# Reshaping an antibody against the copper chaperone CopZ

The target is CopZ from Lactococcus, a small copper chaperone. The binder, an antibody Fv, is modelled against a site made of two helices, nearby loops and a pair of strand lysines.

Target sequence: MEKEKFEIKGMTCDHCVMHVTSALENLEGVKSAKVSLKKNEALVKFDADITPVDQMVLAVKDAGYELVR

Starting antibody: VH: QVQLVQSGSEVKKPGASVKVSCKASGYDVRLSSLSWVRQAPGQGLEWMGWINFFNGKAKYGNNLQGRVTVTTDTSTATAYMEVRSLTSDDTAVYYCARLNPGYTKPPENVWGQGTLVTVSS VL: DVVMTQSPLSLPVTLGQPASISCRSSQSLVDSDGDNSLNWFQQRPGQSPRRLIYKGSTRDSGVPDRFSGSGSGTTFTLKISRVEAEDVGIYYCMQRRGPLQTFGQGTKVEIK

Predicted starting complex, target first:
């Protein structure tokens, strides 16, 4: 289980935070995603053997935002 | 309307291989994985393995002795499970499933209809 | 790795009466956040299994409220408050604490 911070681009409001949080937490290997609008980042607790970072990038992109790895 | 539809039943001889397909619909497979579970007649459920559609990475149960290979074809949203060197102990119903143990809100739990594989000598 | 042990393996019940199924794990299933990686499944005769409970106690969508899960760590219980004819089948616990998932042996519930 890994913990890592990622920059999130494109968040402008509290609804954006909820969308990014849902996109990450719906992934099978993600335990939690703490998303900060103020810091433009997400602290993600995940199992990389189940959900690789590039899959998180895809999930966030599909939600309309960008996760910088 | 998430669905998993499996290939039809098979009869095999000892020493042969079997390949079961599982076609997914109603969701984006690129963001998910599938598990394979089997059930011998009158027996309990046995987890065989798992595959991530995103990258084709698989994990396997220890009790299958390297005889199992799972693969995916993302373009057709289909997963495959192959058991090699079949014996009569491999006679079972084989299921694919979204066994999402999800930490916060798991996606819908869906099982395929099952594929009976009979291995007879 | 993680061994799941169910009891009883056979549970004859009277319609309208409660039923209780126990599941024990060889290792703790609770994480640092207090979440339990324990699911319950129901398999009716001739059907694919379906999930009833996840995270030890959370009912899945569409599952009747007569089903409840409890317990934490290594000991878990599935209860059916009033058994109905449609509840006949085999019930399994399953863990995902380790890298591999494992099922209990199953508990067969029948009407006596």
């Amino acid at each position: 289980m890994e913990k890592e911070k990622f920059e999130i681009k494109g968040m402008t409001c509290d609804h954006c935070v909820m969308h990014v949080t849902s996109a990450l937490e719906n992934l099978e290997g993600v335990k939690s995603a703490k998303v900060s609008l103020k810091k433009n980042e997400a602290l993600v607790k995940f199992d990389a053997d189940i959900t690789p970072v590039d899959q998180m990038v895809l999930a966030v992109k599909d939600a309309g935002y960008e996760l910088v790895r | 309307q998430v669905q998993l539809v499996q290939s039809g039943s098979e009869v095999k001889k000892p020493g042969a291989s079997v390949k079961v397909s599982c076609k997914a619909s109603g969701y984006d497979v690129r963001l998910s994985s599938l598990s394979w579970v089997r059930q011998a007649p009158g027996q309990g459920l046995e987890w065989m393995g798992w595959i991530n559609f995103f990258n084709g990475k698989a994990k396997y149960g220890n009790n299958l002795q390297g005889r199992v290979t799972v693969t995916t074809d993302t373009s057709t949203a289909t997963a495959y499970m192959e058991v090699r060197s079949l014996t009569s102990d491999d006679t079972a119903v084989y299921y694919c499933a979204r066994l999402n143990p999800g930490y916060t809100k798991p996606p819908e739990n869906v099982w395929g209809q099952g594929t009976l594989v009979t291995v007879s000598s | 790795d993680v061994v799941m042990t169910q009891s009883p393996l056979s549970l004859p019940v009277t319609l309208g009466q409660p039923a209780s199924i126990s599941c024990r794990s060889s290792q703790s299933l609770v994480d640092s956040d207090g979440d339990n990686s324990l699911n319950w499944f129901q398999q009716r005769p001739g059907q694919s299994p379906r999930r009833l409970i996840y995270k030890g106690s959370t009912r899945d969508s569409g599952v009747p409220d007569r089903f409840s899960g409890s317990g934490s760590g290594t000991t878990f219980t599935l209860k059916i408050s009033r058994v109905e004819a449609e509840d006949v089948g085999i019930y399994y616990c399953m863990q995902r604490r380790g890298p591999l998932q494992t099922f209990g042996q199953g508990t067969k519930v029948e009407i006596k």

Antibody residues carry H: or L: for the heavy or light chain and are numbered sequentially along each. Unprefixed residues belong to CopZ. All structures and binding effects here are computed rather than measured, and may be mistaken.

Initially, CDR-H1 and CDR-H2 cover the surface around Ile50, Gln55 and Leu58, CDR-H3 lies near Glu28, and CDR-L1 faces Lys31 and Lys45. Each round mutates the parent sequence, meaning the best design so far.

## Round 1: H:Leu31Ile + H:Asn55Ser

The predicted consequence of H:Leu31Ile + H:Asn55Ser is a loss of binding. In CDR-H1, H:Leu31 nestles against Leu27, Leu58 and Ala59, while isoleucine, which branches nearer the backbone, reaches only Leu27. H:Ser55 gives up a faint touch on Pro52. Poorer hydrophobic packing may outweigh new contacts elsewhere with Glu28 and Asp49, though neither mutation is tested alone. Both are dropped.

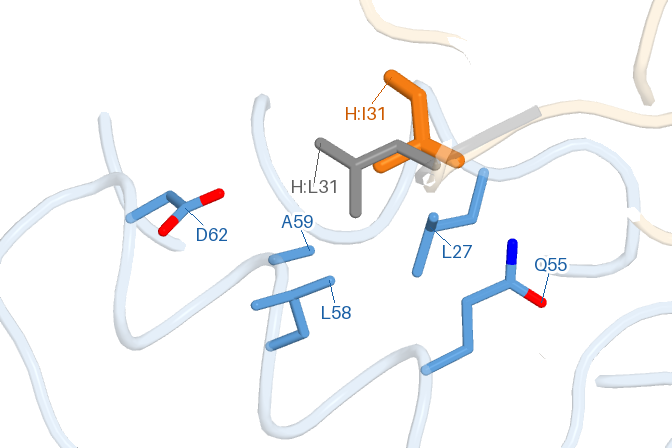
H:Leu31Ile near Leu27, Leu58 and Ala59, with the old side chain gray, the new one orange and target residues blue. Here and below, any dashes link polar atoms that lie close in one sampled model; the text follows the consensus of the predictions, so the two can differ.

## Round 2: H:Ser32Asn + H:Asn55Tyr

With H:Ser32Asn + H:Asn55Tyr applied, binding is expected to fall sharply. H:Asn32 only grazes Glu28 and Gln55, as serine does. H:Tyr55 settles against Pro52, but H:Phe54 loses that contact and H:Lys57 loses its salt bridge to Asp49. The bulky ring may displace its CDR-H2 neighbors. The parent sequence stands.

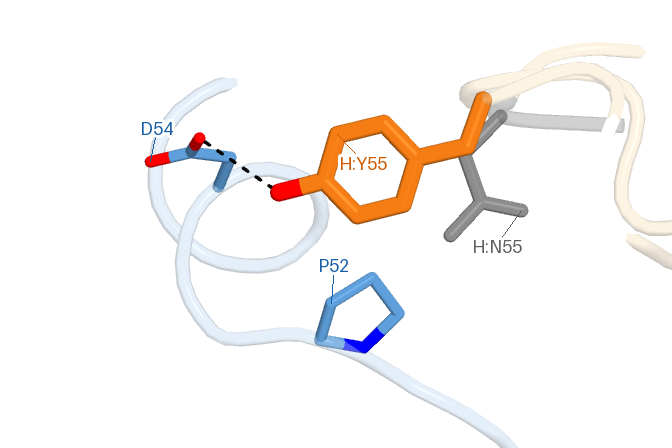
H:Asn55Tyr beside Pro52 and Asp54.

## Round 3: H:Phe54Tyr + L:Asp33Tyr

H:Phe54Tyr + L:Asp33Tyr appears highly detrimental to modelled binding. H:Tyr54 keeps Asp54, Gln55 and Leu58 but lets go of Pro52. L:Tyr33 lies against Met1, Lys31 and Lys45, yet cannot form aspartate's salt bridges to the lysines. Either change could be responsible, and neither is kept.

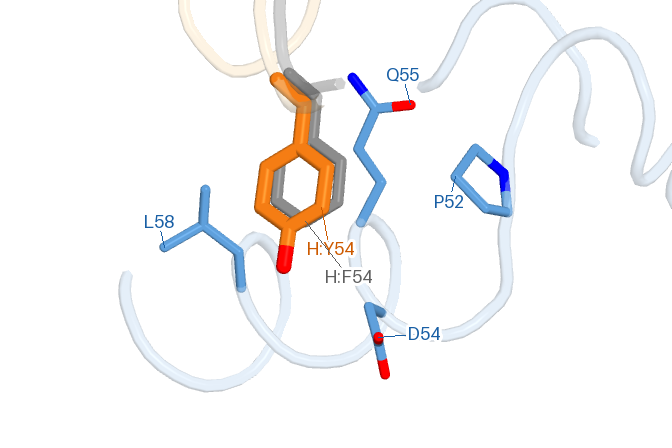
H:Phe54Tyr with Pro52, Asp54, Gln55 and Leu58.

## Round 4: H:Thr104Gly

For H:Thr104Gly, the computed effect on binding is negligible. This CDR-H3 threonine only brushes Glu25 and Lys31, and glycine is similarly loose with Val30 and Lys31. The side chain seems to contribute little, and the parent sequence is unchanged.

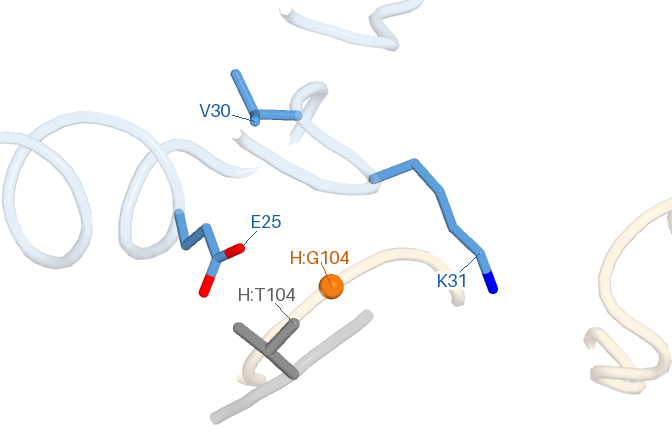
H:Thr104Gly near Glu25, Val30 and Lys31.

## Round 5: H:Lys57Arg

With H:Lys57Arg in place, predicted binding is maintained. Arginine preserves the salt bridge to Asp49 and adds some packing against it. Positive charge is probably what counts, and either residue supplies it. Lysine stays.

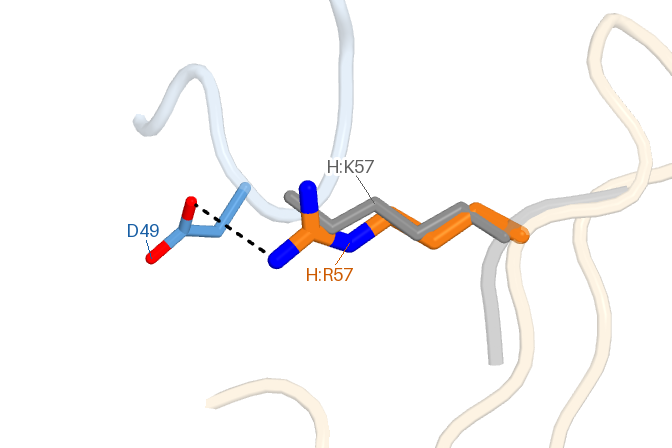
H:Lys57Arg facing Asp49.

## Round 6: L:Arg96Tyr

L:Arg96Tyr appears inconsequential for computed binding. In this pose the CDR-L3 arginine hardly reaches Ile50, and tyrosine finds no lasting partner, so little is lost or gained. Arginine is retained.

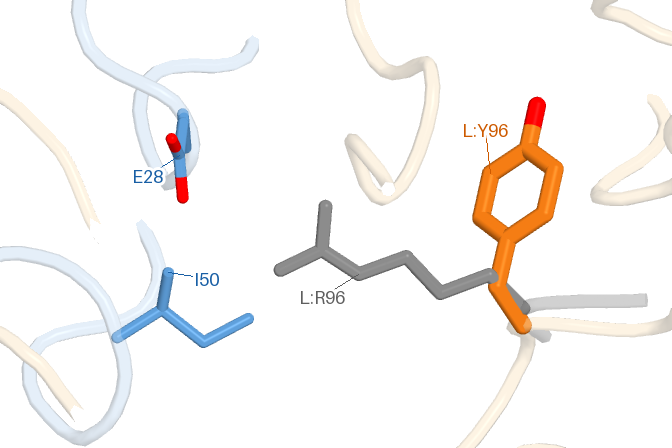
L:Arg96Tyr with Glu28 and Ile50.

## Round 7: H:Ser33Thr

H:Ser33Thr brings a predicted loss in complex formation. Threonine keeps serine's backbone and side-chain hydrogen bonds to Glu28 and even adds packing, so the contacts do not explain the result. Serine stays.

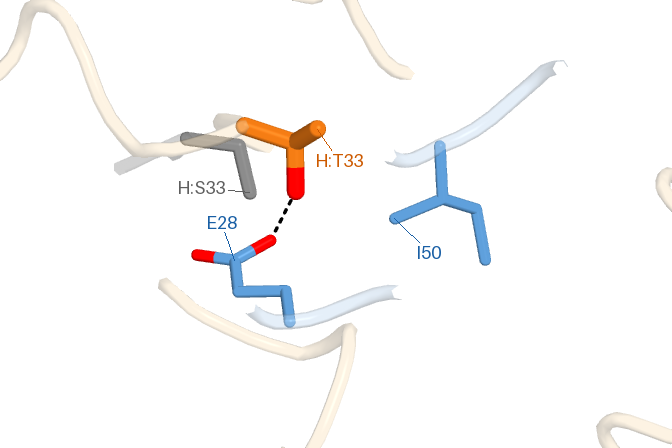
H:Ser33Thr beside Glu28 and Ile50.

## Round 8: H:Phe54Ser + L:Arg96Ile

With H:Phe54Ser + L:Arg96Ile, modelled binding is reduced. The phenyl ring spans Pro52, Asp54, Gln55 and Leu58, whereas serine meets only Gln55. L:Ile96 makes no stable contact, like the harmless tyrosine of round 6, so the missing ring is the likelier cause. New contacts elsewhere with Glu28 and Asp49 do not rescue the pair.

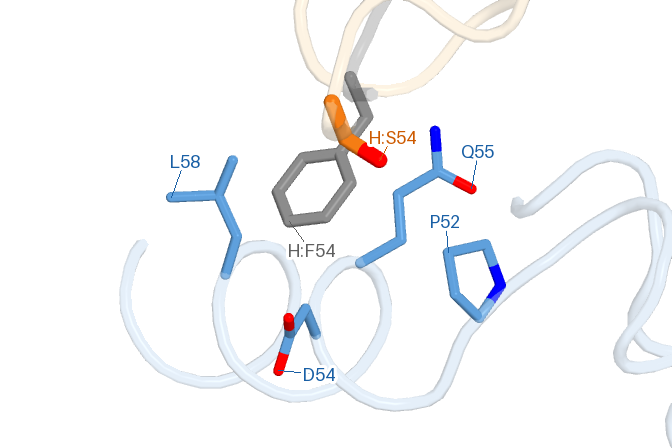
H:Phe54Ser with Pro52, Asp54, Gln55 and Leu58.

## Round 9: L:Asp33Gln + L:Arg96Val

L:Asp33Gln + L:Arg96Val looks detrimental to predicted binding. Neutral L:Gln33 still rests on Lys31 but forfeits the salt bridges to Lys31 and Lys45, and L:Asp31 loses its own bridge to Lys31. L:Val96 sheds only a marginal touch on Ile50. Lost charge pairing is the more plausible explanation, and both mutations are discarded.

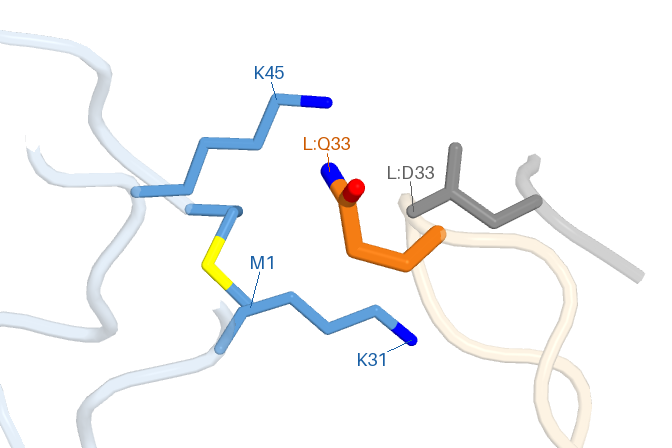
L:Asp33Gln near Met1, Lys31 and Lys45, with the old binder overlaid on the new pose.

## Round 10: H:Asn52Thr + H:Phe54Asp

The computed result of H:Asn52Thr + H:Phe54Asp is a large loss of binding. H:Asn52 hydrogen-bonds to Gln55 and the Ile50 backbone, while threonine merely skims both. H:Asp54 gains a hydrogen bond to Gln55 but abandons Pro52, Asp54 and Leu58, and H:Arg30 loses its backbone bond to Gln55. A carboxylate probably suits this greasy, partly acidic patch poorly, though the two effects cannot be separated. Neither mutation goes forward.

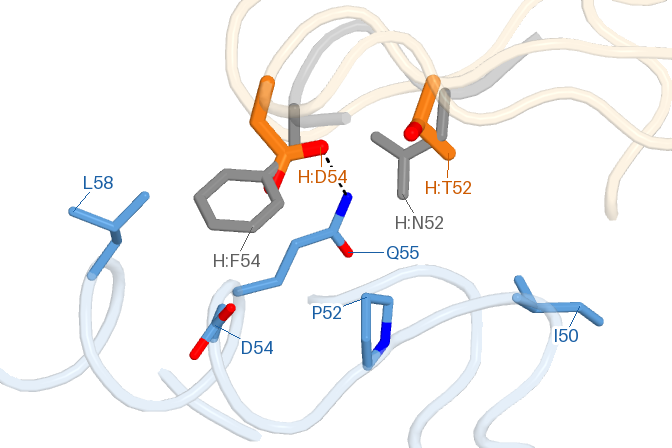
H:Asn52Thr + H:Phe54Asp among Ile50, Pro52, Asp54, Gln55 and Leu58.

## Round 11: H:Asn100Phe

With H:Asn100Phe applied, binding is expected to stay about level. Phenylalanine keeps this CDR-H3 position's contact with Glu28 and extends to Ile50. Touching more surface evidently need not help, and asparagine remains.

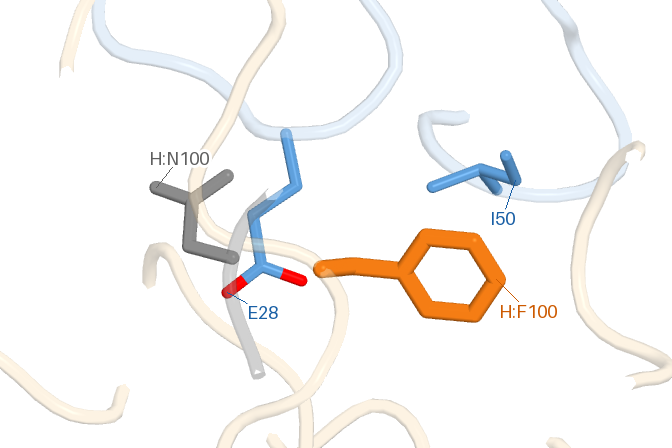
H:Asn100Phe beside Glu28 and Ile50.

## Round 12: H:Phe54Leu

H:Phe54Leu appears roughly neutral for modelled binding. Leucine holds Asp54 and Gln55 but not Pro52 or Leu58, while L:Pro99 picks up Asp49. A sizeable nonpolar side chain may be enough here, even without a ring. The parent sequence keeps phenylalanine.

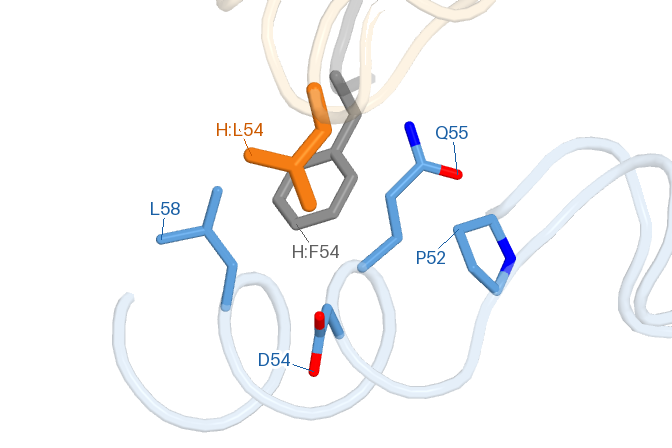
H:Phe54Leu with Pro52, Asp54, Gln55 and Leu58.

## Round 13: H:Asp28Asn + L:Asp35Glu

H:Asp28Asn + L:Asp35Glu makes no appreciable difference to predicted binding. H:Asn28 removes a negative charge close to Asp62, but L:Glu35 loses aspartate's salt bridge to Lys31. Elsewhere, H:Trp50 gains a hydrogen bond to Glu28, H:Ser33 loses its backbone bond there, and H:Arg30 stops pairing with Asp62. These changes may cancel, and the pair is set aside.

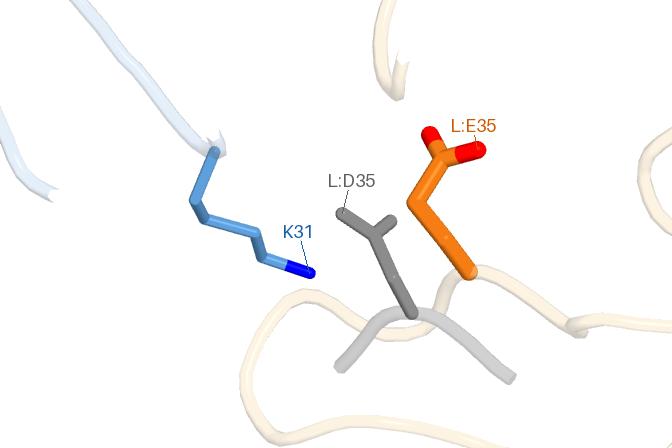
L:Asp35Glu near Lys31.

## Round 14: H:Trp50Gln

With H:Trp50Gln, computed binding is reduced. The broad CDR-H2 indole lies against Ile50, whereas glutamine only grazes Glu28. The bridge from H:Lys57 to Asp49 also disappears. These losses seem to outweigh a new hydrogen bond from H:Thr104 to Glu25, and tryptophan stays.

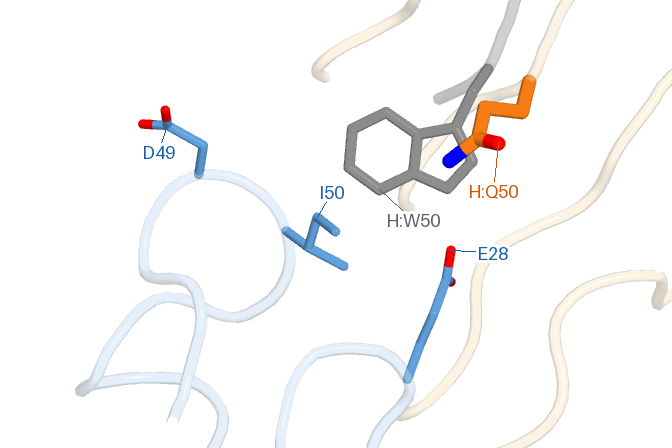
H:Trp50Gln with Glu28, Asp49 and Ile50.

## Round 15: H:Tyr103Gln

H:Tyr103Gln appears beneficial to predicted binding. The CDR-H3 tyrosine covers Met1, Gly29, Val30 and Lys31. Glutamine retains only Lys31, but its backbone now hydrogen-bonds to the backbone of Glu25, and H:Trp50 gains a bond to Glu28.

There are costs: H:Ser33 loses its backbone bond to Glu28, L:Asp33 loses its bridge to Lys31, and positive L:Lys55 comes close to that same lysine. The new hydrogen bonds may more than compensate. This variant becomes the parent sequence.

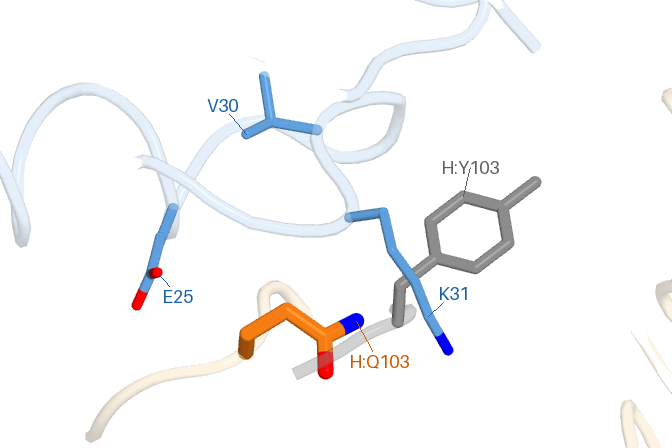
H:Tyr103Gln near Glu25, Val30 and Lys31, with the old binder overlaid on the new pose.

## Round 16: H:Gln103Tyr + H:Pro106Asn

The modelled consequence of H:Gln103Tyr + H:Pro106Asn is a gain in binding. The restored tyrosine lies against Met1 and Lys31, giving up the bond to Glu25. Further along CDR-H3, where proline has no stable contact, H:Asn106 hydrogen-bonds to the Glu25 backbone and leans on Asn26. Unlike proline, asparagine can donate hydrogen bonds.

The pose shifts as well. H:Pro101 and H:Pro107 close against Glu28, which loses its hydrogen bond with H:Ser33 and its packing with H:Asn100. L:Asp33 regains its bridge to Lys31, and the repulsion from L:Lys55 disappears. The loop seems able to hold Glu25 without disturbing the light chain's charge pairs. Both mutations enter the parent sequence.

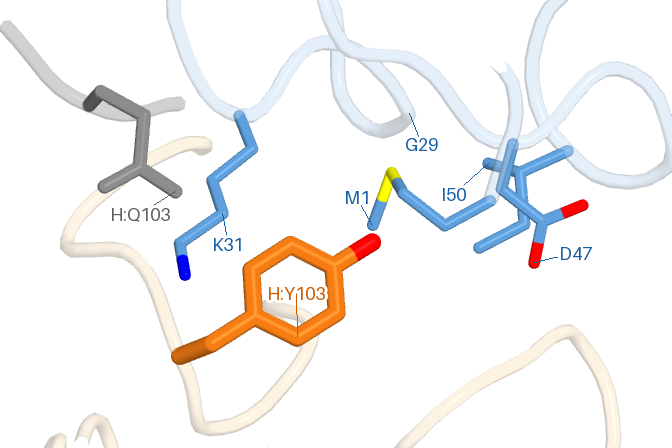
H:Gln103Tyr near Met1, Gly29 and Lys31, with the old binder overlaid on the new pose.

## Round 17: H:Ser33Pro

With H:Ser33Pro applied, predicted binding is greatly reduced. Serine now only brushes Glu28 and Ile50, while proline presses against Ile50. Contacts with Glu28 and Asp49 appear elsewhere and the repulsion between H:Asp28 and Asp62 eases, but H:Arg30 loses both its Leu58 packing and its Asp62 salt bridge. Proline's rigid backbone may distort CDR-H1. Serine is kept.

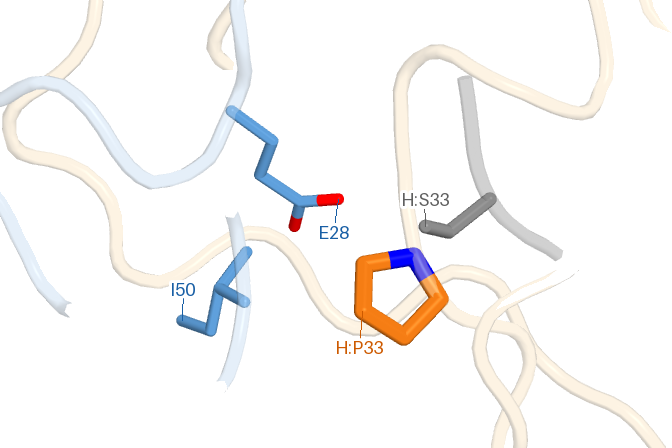
H:Ser33Pro beside Glu28 and Ile50.

## The resulting design

The best design comes from round 16: VH: QVQLVQSGSEVKKPGASVKVSCKASGYDVRLSSLSWVRQAPGQGLEWMGWINFFNGKAKYGNNLQGRVTVTTDTSTATAYMEVRSLTSDDTAVYYCARLNPGYTKNPENVWGQGTLVTVSS VL: DVVMTQSPLSLPVTLGQPASISCRSSQSLVDSDGDNSLNWFQQRPGQSPRRLIYKGSTRDSGVPDRFSGSGSGTTFTLKISRVEAEDVGIYYCMQRRGPLQTFGQGTKVEIK

It is predicted to bind far better than the starting antibody. Because H:Tyr103 is restored, the only net mutation is H:Pro106Asn, which therefore earns the credit for that difference.

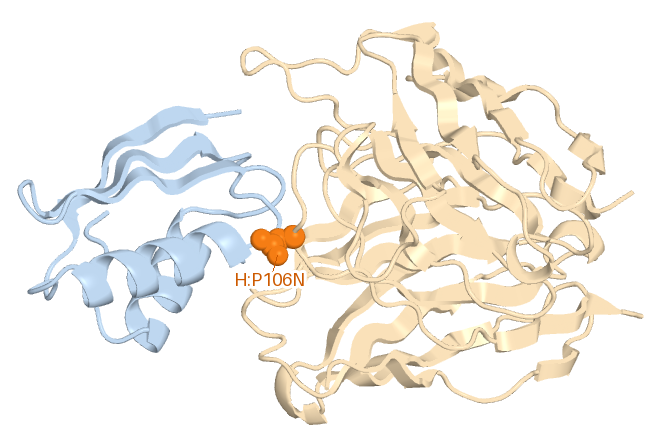
The whole final complex, with CopZ pale blue, the antibody pale orange and the H:Pro106Asn side chain as orange spheres.

## What CopZ wants from a binder

The predictions favor a CDR-H3 that hydrogen-bonds to the backbone of Glu25, a feature both improvements share. The best arrangement uses polar H:Asn106, with H:Tyr103 on Met1 and Lys31. In that pose, Glu28 is held by H:Pro101, H:Pro107, H:Trp50 and a salt bridge from L:Arg96, so the earlier tolerance of mutation at L:Arg96 may no longer apply.

They also favor hydrophobic cover: H:Trp50 on Ile50, phenylalanine or leucine at H:54, and probably H:Leu31 against Leu27, Leu58 and Ala59. Around this core, the preferred designs have hydrogen-bonding H:Asn52, lysine or arginine at H:57 for Asp49, H:Arg30 for Asp62, and acidic CDR-L1 residues, notably L:Asp33, for Lys31 and Lys45.

Single mutations argue against threonine or proline at H:33 and glutamine at H:50. Paired mutations suggest, less firmly, avoiding small polar or acidic residues at H:54, threonine at H:52, a bulky ring at H:55 and an uncharged residue at L:33.